# Antibody Fv interface with a Pseudoalteromonas UrcA family protein

Target, a UrcA family protein or one domain of it: MKKMIILIASVISIGYYLNAKASQSSFKKETEVKTFSDIYYKIETSSVSIDEIIIGATEFALTMCADRSYQEALGNTVQSCNHHFKMTKDRCASYLIKNSQRFYKDKTKVTLLTERFINCVS

Starting Fv: VH: QVQLVQSGAEVKKPGASVKVSCKASGYTFTKYAINWMRQAPGQGLEWMGWILPIFDLPTYADKFQGRVTFTLDTSISTAYMELSRLRSDDTAVYYCARGSSPDFPGFAPLDIWGQGTLVTVSS VL: DVVMTQSPLSLPVTLGQPASISCRSSQSSQGNFFLRIPHWYLQKPGQSPQLLIYLVSKRFSGVPDRFSGSGSGTDFTLKISRVEAEDVGVYYCMQTGFIRSTFGQGTKLEIK

Predicted structure:
């Protein structure tokens, strides 16, 4: 009944949403990237910008910070995670932007860029 | 009943390739990542990588990058692992396992495992 | 790459006695807010591995409460308060990163 269950439930909800959107999206190019999974949904029908990759990666990081059980398992608090992310996000975003293309269509490259950002803010 | 059923044992010569199948049942196949592991005789488990079916998105452990390919046939809820340029030290039982969280597997534990597929590489 | 080092690699235990298995990561989770969560698996003789403990300390469905997990930073521990015959097998820790995971070498628990 736990914070991990909340994370799992969020991931489950995103999965159902994305599945429905994928079946509809071949005729609409309206995907606004708000969540991490939206990156991969959008790349199915279009490309994603480096800014959109950072938006989705930011949502992932903040979701992980908000998971109290997960942060406690790492020896942290929600507050210390949020503070650490706030202190590192702009430097890591700038570094990623300076070292990348404007747009991407390759899911593997997007995943590696996301990993680079998450490792930087870790 | 949620389960993963793997293809049968295989014997291969060095330099060949092997393709192991992993058929899912009892759950929505496209919602959960499939991880691949191997276990050499008398040795420990080794993670090979995963594939996320909803996006057809594989990730490979560095050791196997360039030799392993993960693929899917979603019409029959089946994942495949193909390992090429086989060597005798690739002899192992190969496992598939489901990540317990749908979508992105980053920290998901492996809650359902296949029965394993013995691959023997010998001349 | 992260390396997970288990100790001991072999653990003979008398029935009813406690057992403790440690797992050490080559990279600290201290100062890391998003990654490196360990899980524990048991592979009983002749079986596939099964999930035992996840997120350091949470018992998977059906796992008896004699199993517990703890730890932080680089050092994680699985404990069995009273070993039973059904607990025989090889125990693995696995650390998960963002897109990559690593198993420890395994600890073989046997009844002496």
């Amino acid at each position: 009944m736990k914070k991990m269950i909340i994370l799992i439930a969020s991931v489950i909800s995103i999965g159902y949403y994305l599945n429905a959107k994928a079946s509809q999206s071949s005729f609409k190019k309206e995907t606004e990237v708000k969540t991490f999974s939206d990156i991969y949904y959008k790349i199915e029908t279009s490309s994603v910008s480096i800014d959109e990759i950072i938006i989705g990666a930011t949502e992932f990081a903040l979701t992980m910070c908000a998971d109290r059980s997960y942060q406690e398992a790492l020896g942290n608090t929600v507050q210390s995670c949020n503070h650490h992310f706030k202190m590192t996000k702009d430097r890591c975003a700038s570094y990623l932007i300076k070292n990348s293309q404007r747009f991407y269509k390759d899911k593997t490259k997007v995943t590696l860029l996301t990993e680079r950002f998450i490792n930087c803010v870790s | 009943q949620v389960q993963l059923v793997q293809s049968g044992a295989e014997v291969k010569k060095p330099g060949a390739s092997v393709k192991v199948s992993c058929k899912a049942s009892g759950y929505t196949f496209t919602k959960y990542a499939i991880n691949w592991m191997r276990q050499a005789p008398g040795q420990g488990l080794e993670w090979m990588g995963w594939i996320l079916p909803i996006f057809d998105l594989p990730t490979y452990a560095d050791k196997f990058q360039g030799r392993v390919t993960f693929t899917l046939d979603t019409s029959i809820s089946t994942a495949y692992m193909e390992l090429s340029r086989l060597r005798s030290d690739d002899t192992a039982v190969y496992y598939c396992a489901r990540g317990s969280s749908p979508d992105f597997p980053g920290f998901a534990p492996l809650d359902i495992w296949g029965q394993g597929t013995l691959v023997t590489v010998s001349s | 790459d992260v390396v997970m080092t288990q100790s001991p690699l072999s653990l003979p235990v008398t029935l009813g006695q406690p057992a403790s298995i440690s797992c050490r990561s080559s990279q600290s989770s201290q100062g890391n807010f998003f990654l490196r969560i360990p899980h524990w698996y048991l592979q009983k003789p002749g079986q596939s591995p099964q999930l035992l403990i996840y997120l350091v300390s949470k018992r998977f469905s059906g796992v008896p409460d004699r199993f517990s997990g703890s730890g932080s930073g680089t050092d994680f521990t699985l404990k069995i308060s009273r070993v039973e015959a059904e607990d025989v097998g090889v125990y693995y820790c696995m650390q998960t990163g963002f897109i990559r995971s690593t198993f420890g070498q395994g600890t073989k628990l046997e009844i002496k």

The site was mostly helical. CDR-H2 sat against the target's Tyr40, Tyr41 and Lys107, both CDR3 loops met the hydrophobic surface around Phe36 and Phe60, and CDR-L1 and CDR-L2 lay around Tyr70.

All structures and effects described here were predicted, and none was measured. Binder residues carry a VH or VL label, and unlabelled residues belong to the target. Numbering is sequential along each chain.

## CDR-L1 and the heavy-chain loops

The first mutant paired VH F107L with VL F33R. VH Phe107 had touched Phe60, Met64 and Tyr70, while VL Phe33 had lain against Asn76, Ser80, Cys81 and His84, with a backbone hydrogen bond to Gln71. The pair was likely a wash. The leucine lost Tyr70 and the arginine kept only His84. Gains elsewhere, including a hydrogen bond from VL Lys58 to Ser69, may have compensated. The starting Fv remained the working design.

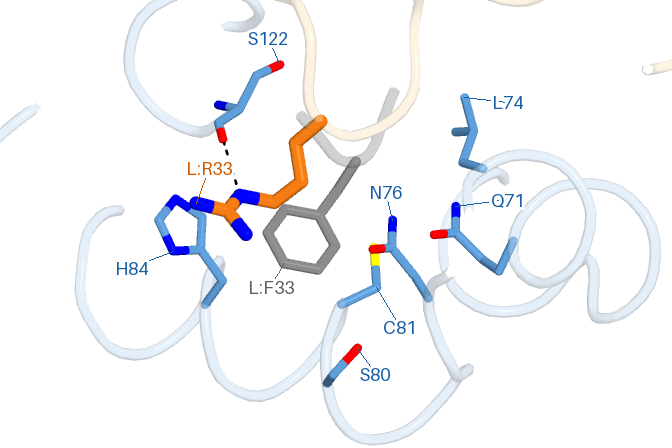
VL F33R, with the old side chain gray, the new one orange, and target residues including Gln71, Asn76 and His84 blue. Here and below, any dashes link polar atoms that lie close in one sampled model; the text goes by what most predictions agree on, which may be fewer bonds.

VH F55L came with VH S101I. VH Phe55 had rested on Tyr40 and Tyr41, and VH Ser101 had no steady partner. Together, the swaps had no appreciable effect on predicted binding. The leucine kept both tyrosines and a backbone hydrogen bond to Lys107 and added Ser37, so it seemed an adequate substitute for the ring. The isoleucine found no lasting contact, and neither swap was kept.

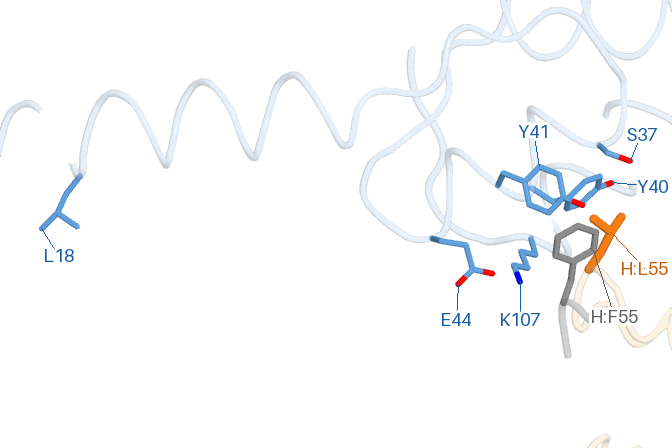
VH F55L beside the target's Ser37, Tyr40, Tyr41 and Lys107.

VL N32K replaced an asparagine that only grazed Leu74 and Asn76. The modelled hold became tighter, and the swap entered the working design. The lysine made a backbone hydrogen bond to Asn76 and reached Ser122, probably helped by its length. The pose also shifted, and the salt bridge from VL Arg100 to Glu115 dropped out, so the effect may not have been purely local.

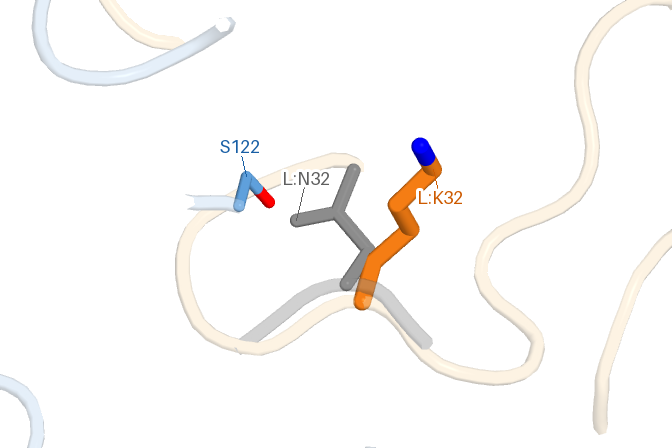
VL N32K beside the target's Ser122.

The next mutant combined VL F33N, which removed the ring lying on Ser80 and His84, with VL R36P, which removed an arginine brushing Tyr70 and Leu74. The predicted outcome was a gain of affinity, and both were carried forward. The asparagine hydrogen-bonded to Asn76 and kept Gln71 and Cys81, and the pose shifted, with VH Phe104 now meeting Thr111. The proline only skimmed Leu74 but may have stiffened the loop. Neither swap could be credited alone.

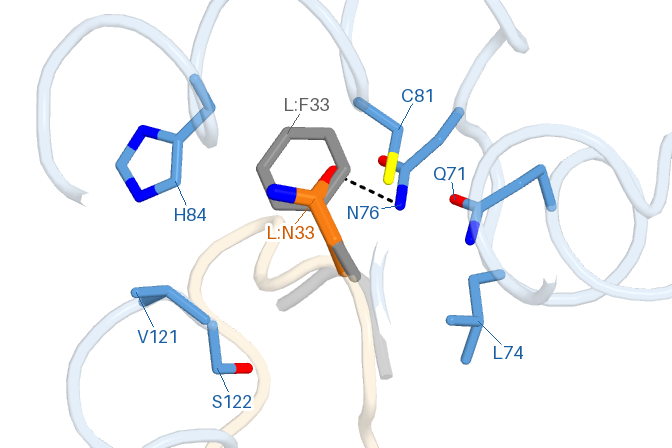
VL F33N among the target's Gln71, Asn76, Cys81 and His84.

## CDR-H2 and the CDR3 loops

VH F107L was then tried alone, replacing the ring on Phe60, Met64 and Tyr70. It was likely a large setback. The leucine retained only Met64, suggesting that it could not span both aromatic neighbours in this pose. Its earlier neutral showing had come with a second swap and a different CDR-L1.

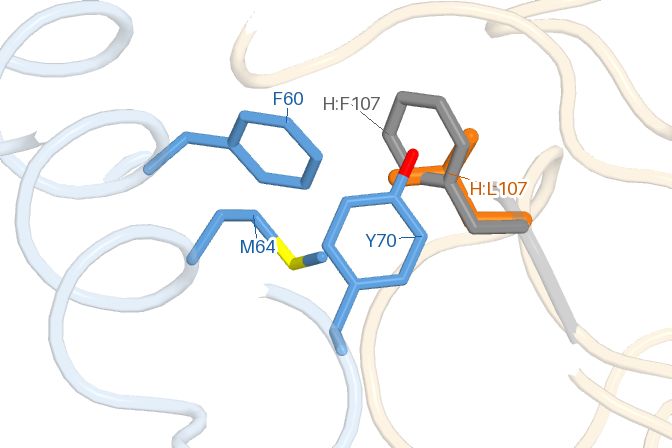
VH F107L with the target's Phe60, Met64 and Tyr70.

VH F55I changed the residue covering Ser37, Tyr40 and Tyr41. In the working design, it impaired predicted binding. The isoleucine kept the tyrosines but lost Ser37, and VH Phe104 left Thr111. Since leucine had been tolerated in an earlier pair, branching near the backbone may have mattered more than losing the ring.

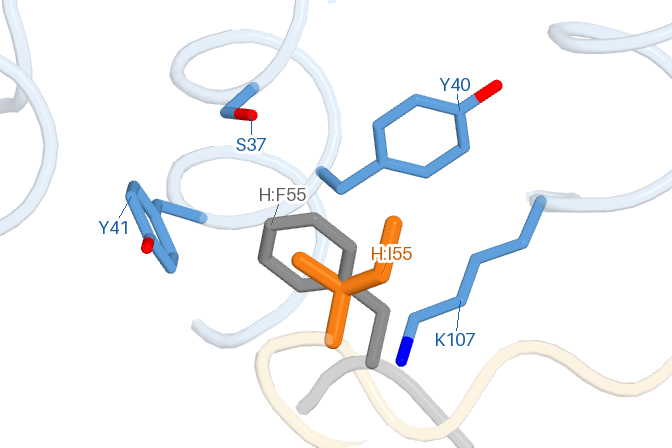
VH F55I with the target's Ser37, Tyr40, Tyr41 and Lys107.

VL F98H altered a ring set among Phe36, Phe60, Thr114 and Glu115. The computed hold was far looser. Histidine kept only Phe60 and Glu115, and VH Phe104 came away from Phe36 and Thr111. A smaller, polar ring probably suited this hydrophobic patch poorly.

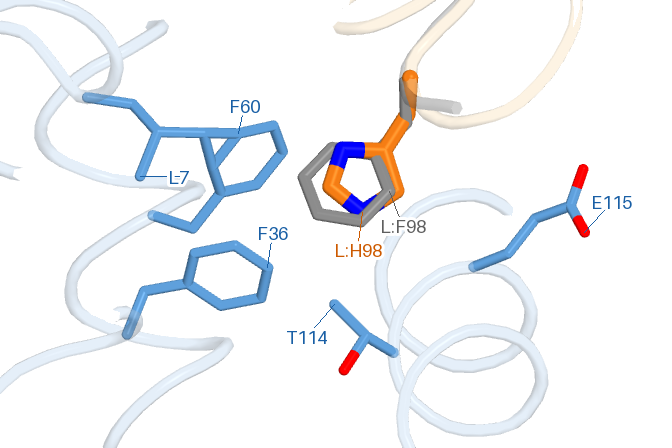
VL F98H near the target's Phe36, Phe60, Thr114 and Glu115, with the old binder laid onto the new pose.

VH F107V returned to the ring that bridged Phe60, Met64 and Tyr70. A large loss of affinity was predicted. Valine, apparently too short, made no steady contact with any of them.

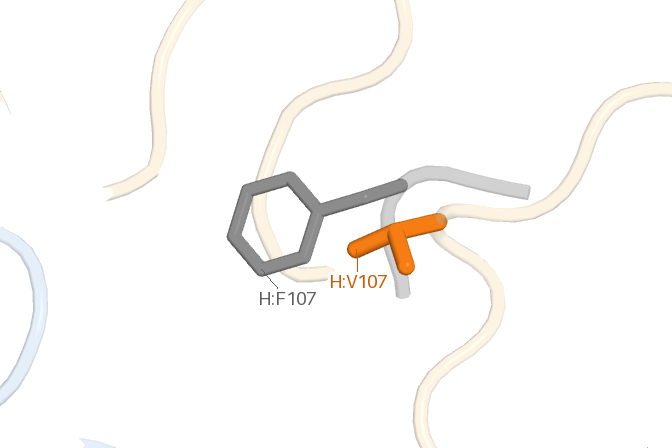
VH F107V, with the old binder laid onto the new pose.

VH A108G removed the methyl group of an alanine with no steady target contact. This was likely a major setback. Glycine made no contact either, so direct contacts did not explain the result. Added flexibility may have unsettled the loop carrying VH Phe104 and VH Phe107.

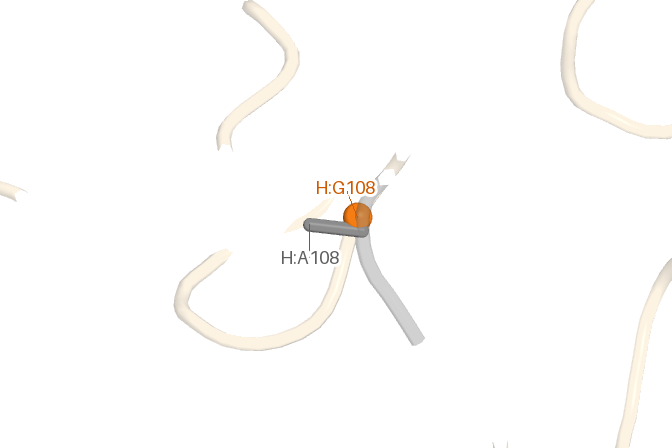
Close-up of VH A108G.

VL F98L put an aliphatic side chain where the ring had met Phe36, Phe60, Thr114 and Glu115. The swap weakened modelled binding. Leucine gained Ile118 but, like histidine, lost Phe36, which suggested that reaching this aromatic neighbour mattered.

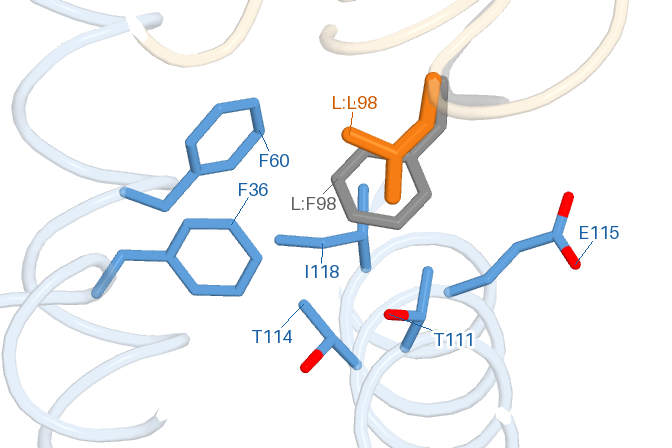
VL F98L among the target's Phe36, Phe60, Thr114, Glu115 and Ile118.

VL R100S replaced an arginine that was by then salt-bridged to Glu115 again. The predicted hold loosened. Serine made no stable contact and nothing else changed, pointing to the lost charge pair as the cause.

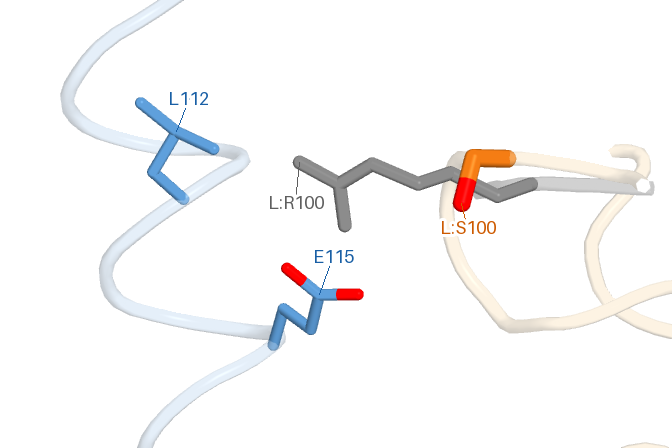
VL R100S with the target's Leu112 and Glu115.

## Around Asn76, Tyr40 and Met64

VL N33H exchanged the asparagine that bonded to Gln71 and Asn76 and touched Cys81. Essentially no change in affinity was predicted, and asparagine stayed. Histidine added hydrogen bonds to Ser80 and packing against His84 but gave up the Asn76 hydrogen bond, perhaps an even trade.

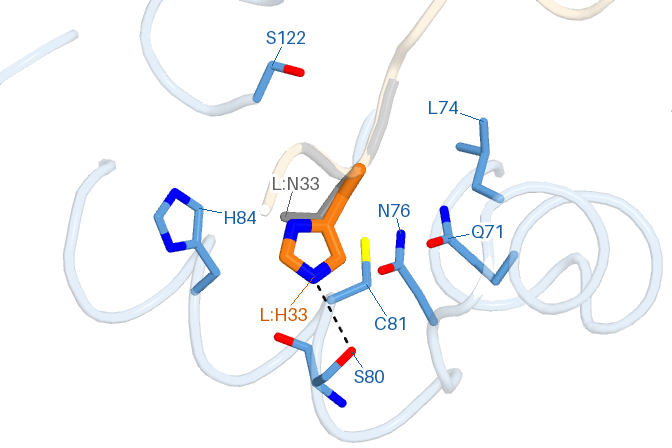
VL N33H among the target's Gln71, Asn76, Ser80, Cys81 and His84.

VH L57N replaced a leucine lying against Tyr40 and Lys107. It was likely a severe setback. Asparagine made a backbone hydrogen bond to Lys107 but lost the packing, the pose moved, and VH Phe55 lost its own bond to Lys107. A nonpolar side chain here probably helped seat CDR-H2.

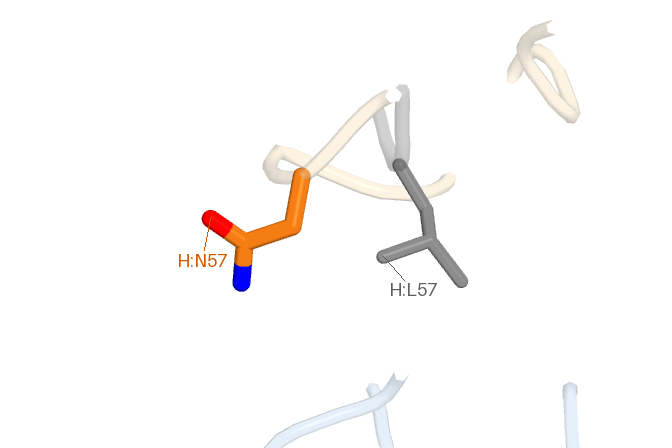
VH L57N, with the old binder laid onto the new pose.

VH S101K lengthened a residue that had no steady target contact. The computed hold tightened, and the lysine joined the working design. It only grazed Met64, while CDR-L1 gained a contact with Leu74 and lost others with Gln71 and Ser122, so the contacts gave no clear explanation. Longer-range attraction to Asp67 was one possibility, which the earlier isoleucine could not have offered.

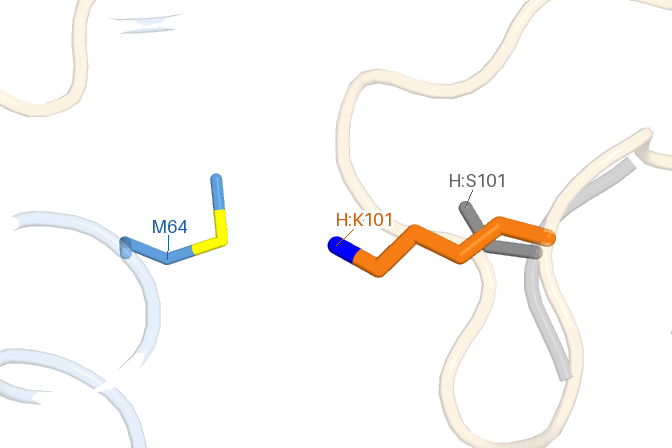
VH S101K beside the target's Met64.

## Around Tyr70 and Phe36

VL L55D put a carboxylate where leucine had covered Ser69 and Tyr70. The prediction was a loss of affinity. Aspartate hydrogen-bonded to Ser69 but lost Tyr70 and sat close to Asp67. Repulsion and lost packing probably outweighed new salt bridges from VH Lys101 to Asp67 and VL Lys58 to Glu72.

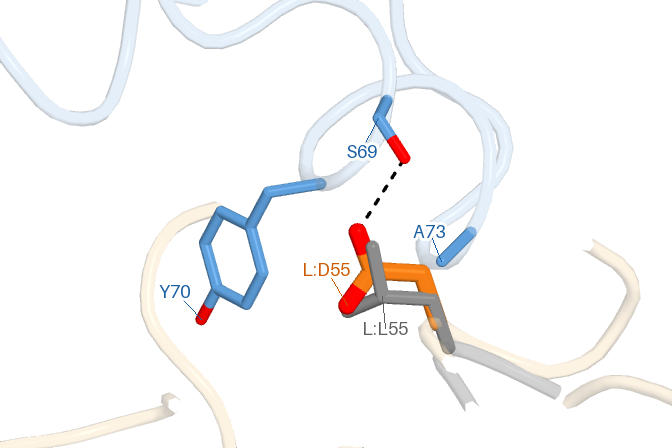
VL L55D with the target's Ser69, Tyr70 and Ala73.

VL L35F enlarged a residue that touched Leu74 and made a backbone hydrogen bond to Tyr70. It was likely a wash and was not kept. The bond survived, and the loss of Leu74 may have been offset by restored CDR-L1 backbone bonds to Gln71 and Ser122.

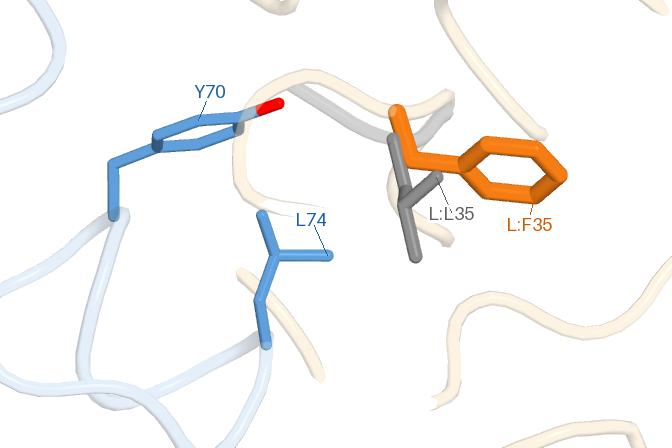
VL L35F with the target's Tyr70 and Leu74.

VH F104K replaced the ring contacting Phe36, Phe60 and Thr111. In this binder, it greatly impaired predicted binding. Lysine lost all three and merely brushed Thr63, as might be expected of a charge facing a hydrophobic patch.

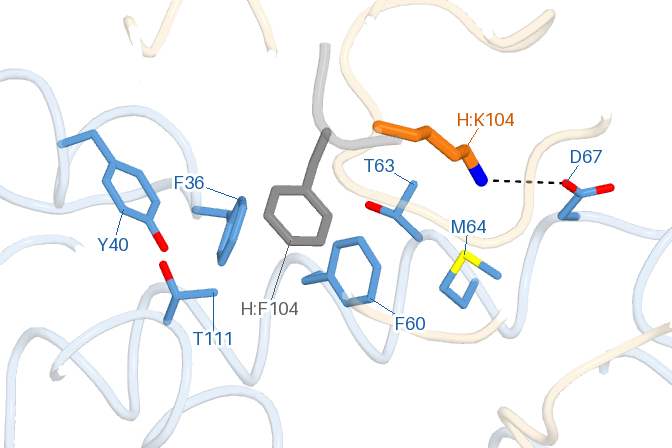
VH F104K near the target's Phe36, Phe60, Thr63 and Thr111.

## The whole interface

The best design carried VH S101K with VL N32K, F33N and R36P, and was predicted to bind far better than the starting Fv.

Its sequence: VH: QVQLVQSGAEVKKPGASVKVSCKASGYTFTKYAINWMRQAPGQGLEWMGWILPIFDLPTYADKFQGRVTFTLDTSISTAYMELSRLRSDDTAVYYCARGSKPDFPGFAPLDIWGQGTLVTVSS VL: DVVMTQSPLSLPVTLGQPASISCRSSQSSQGKNFLPIPHWYLQKPGQSPQLLIYLVSKRFSGVPDRFSGSGSGTDFTLKISRVEAEDVGVYYCMQTGFIRSTFGQGTKLEIK

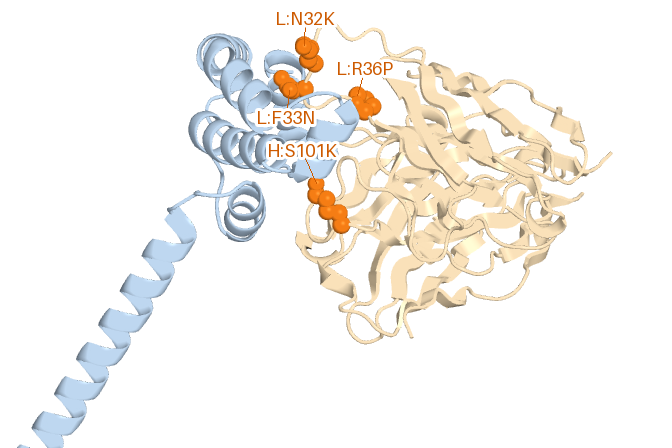
The final complex, with the target pale blue, the binder pale orange, and side chains that differ from the start as orange spheres.

The predictions favored an aromatic core, with phenylalanines at VH 104, VH 107 and VL 98 covering Phe36, Phe60, Met64 and Tyr70. Around it they favored leucines at VH 57 and VL 55, phenylalanine or perhaps leucine at VH 55, and arginine at VL 100 opposite Glu115. VL Phe34 also packed extensively but was never varied.

Lysine was preferred at VL 32 and VH 101, as was the pairing of VL Asn33 with VL Pro36, while histidine at VL 33 and phenylalanine at VL 35 were tolerated. The predictions argued against shrinking the core rings, putting polar or charged groups in the core or at VH 57 and VL 55, and using isoleucine at VH 55 or glycine at VH 108.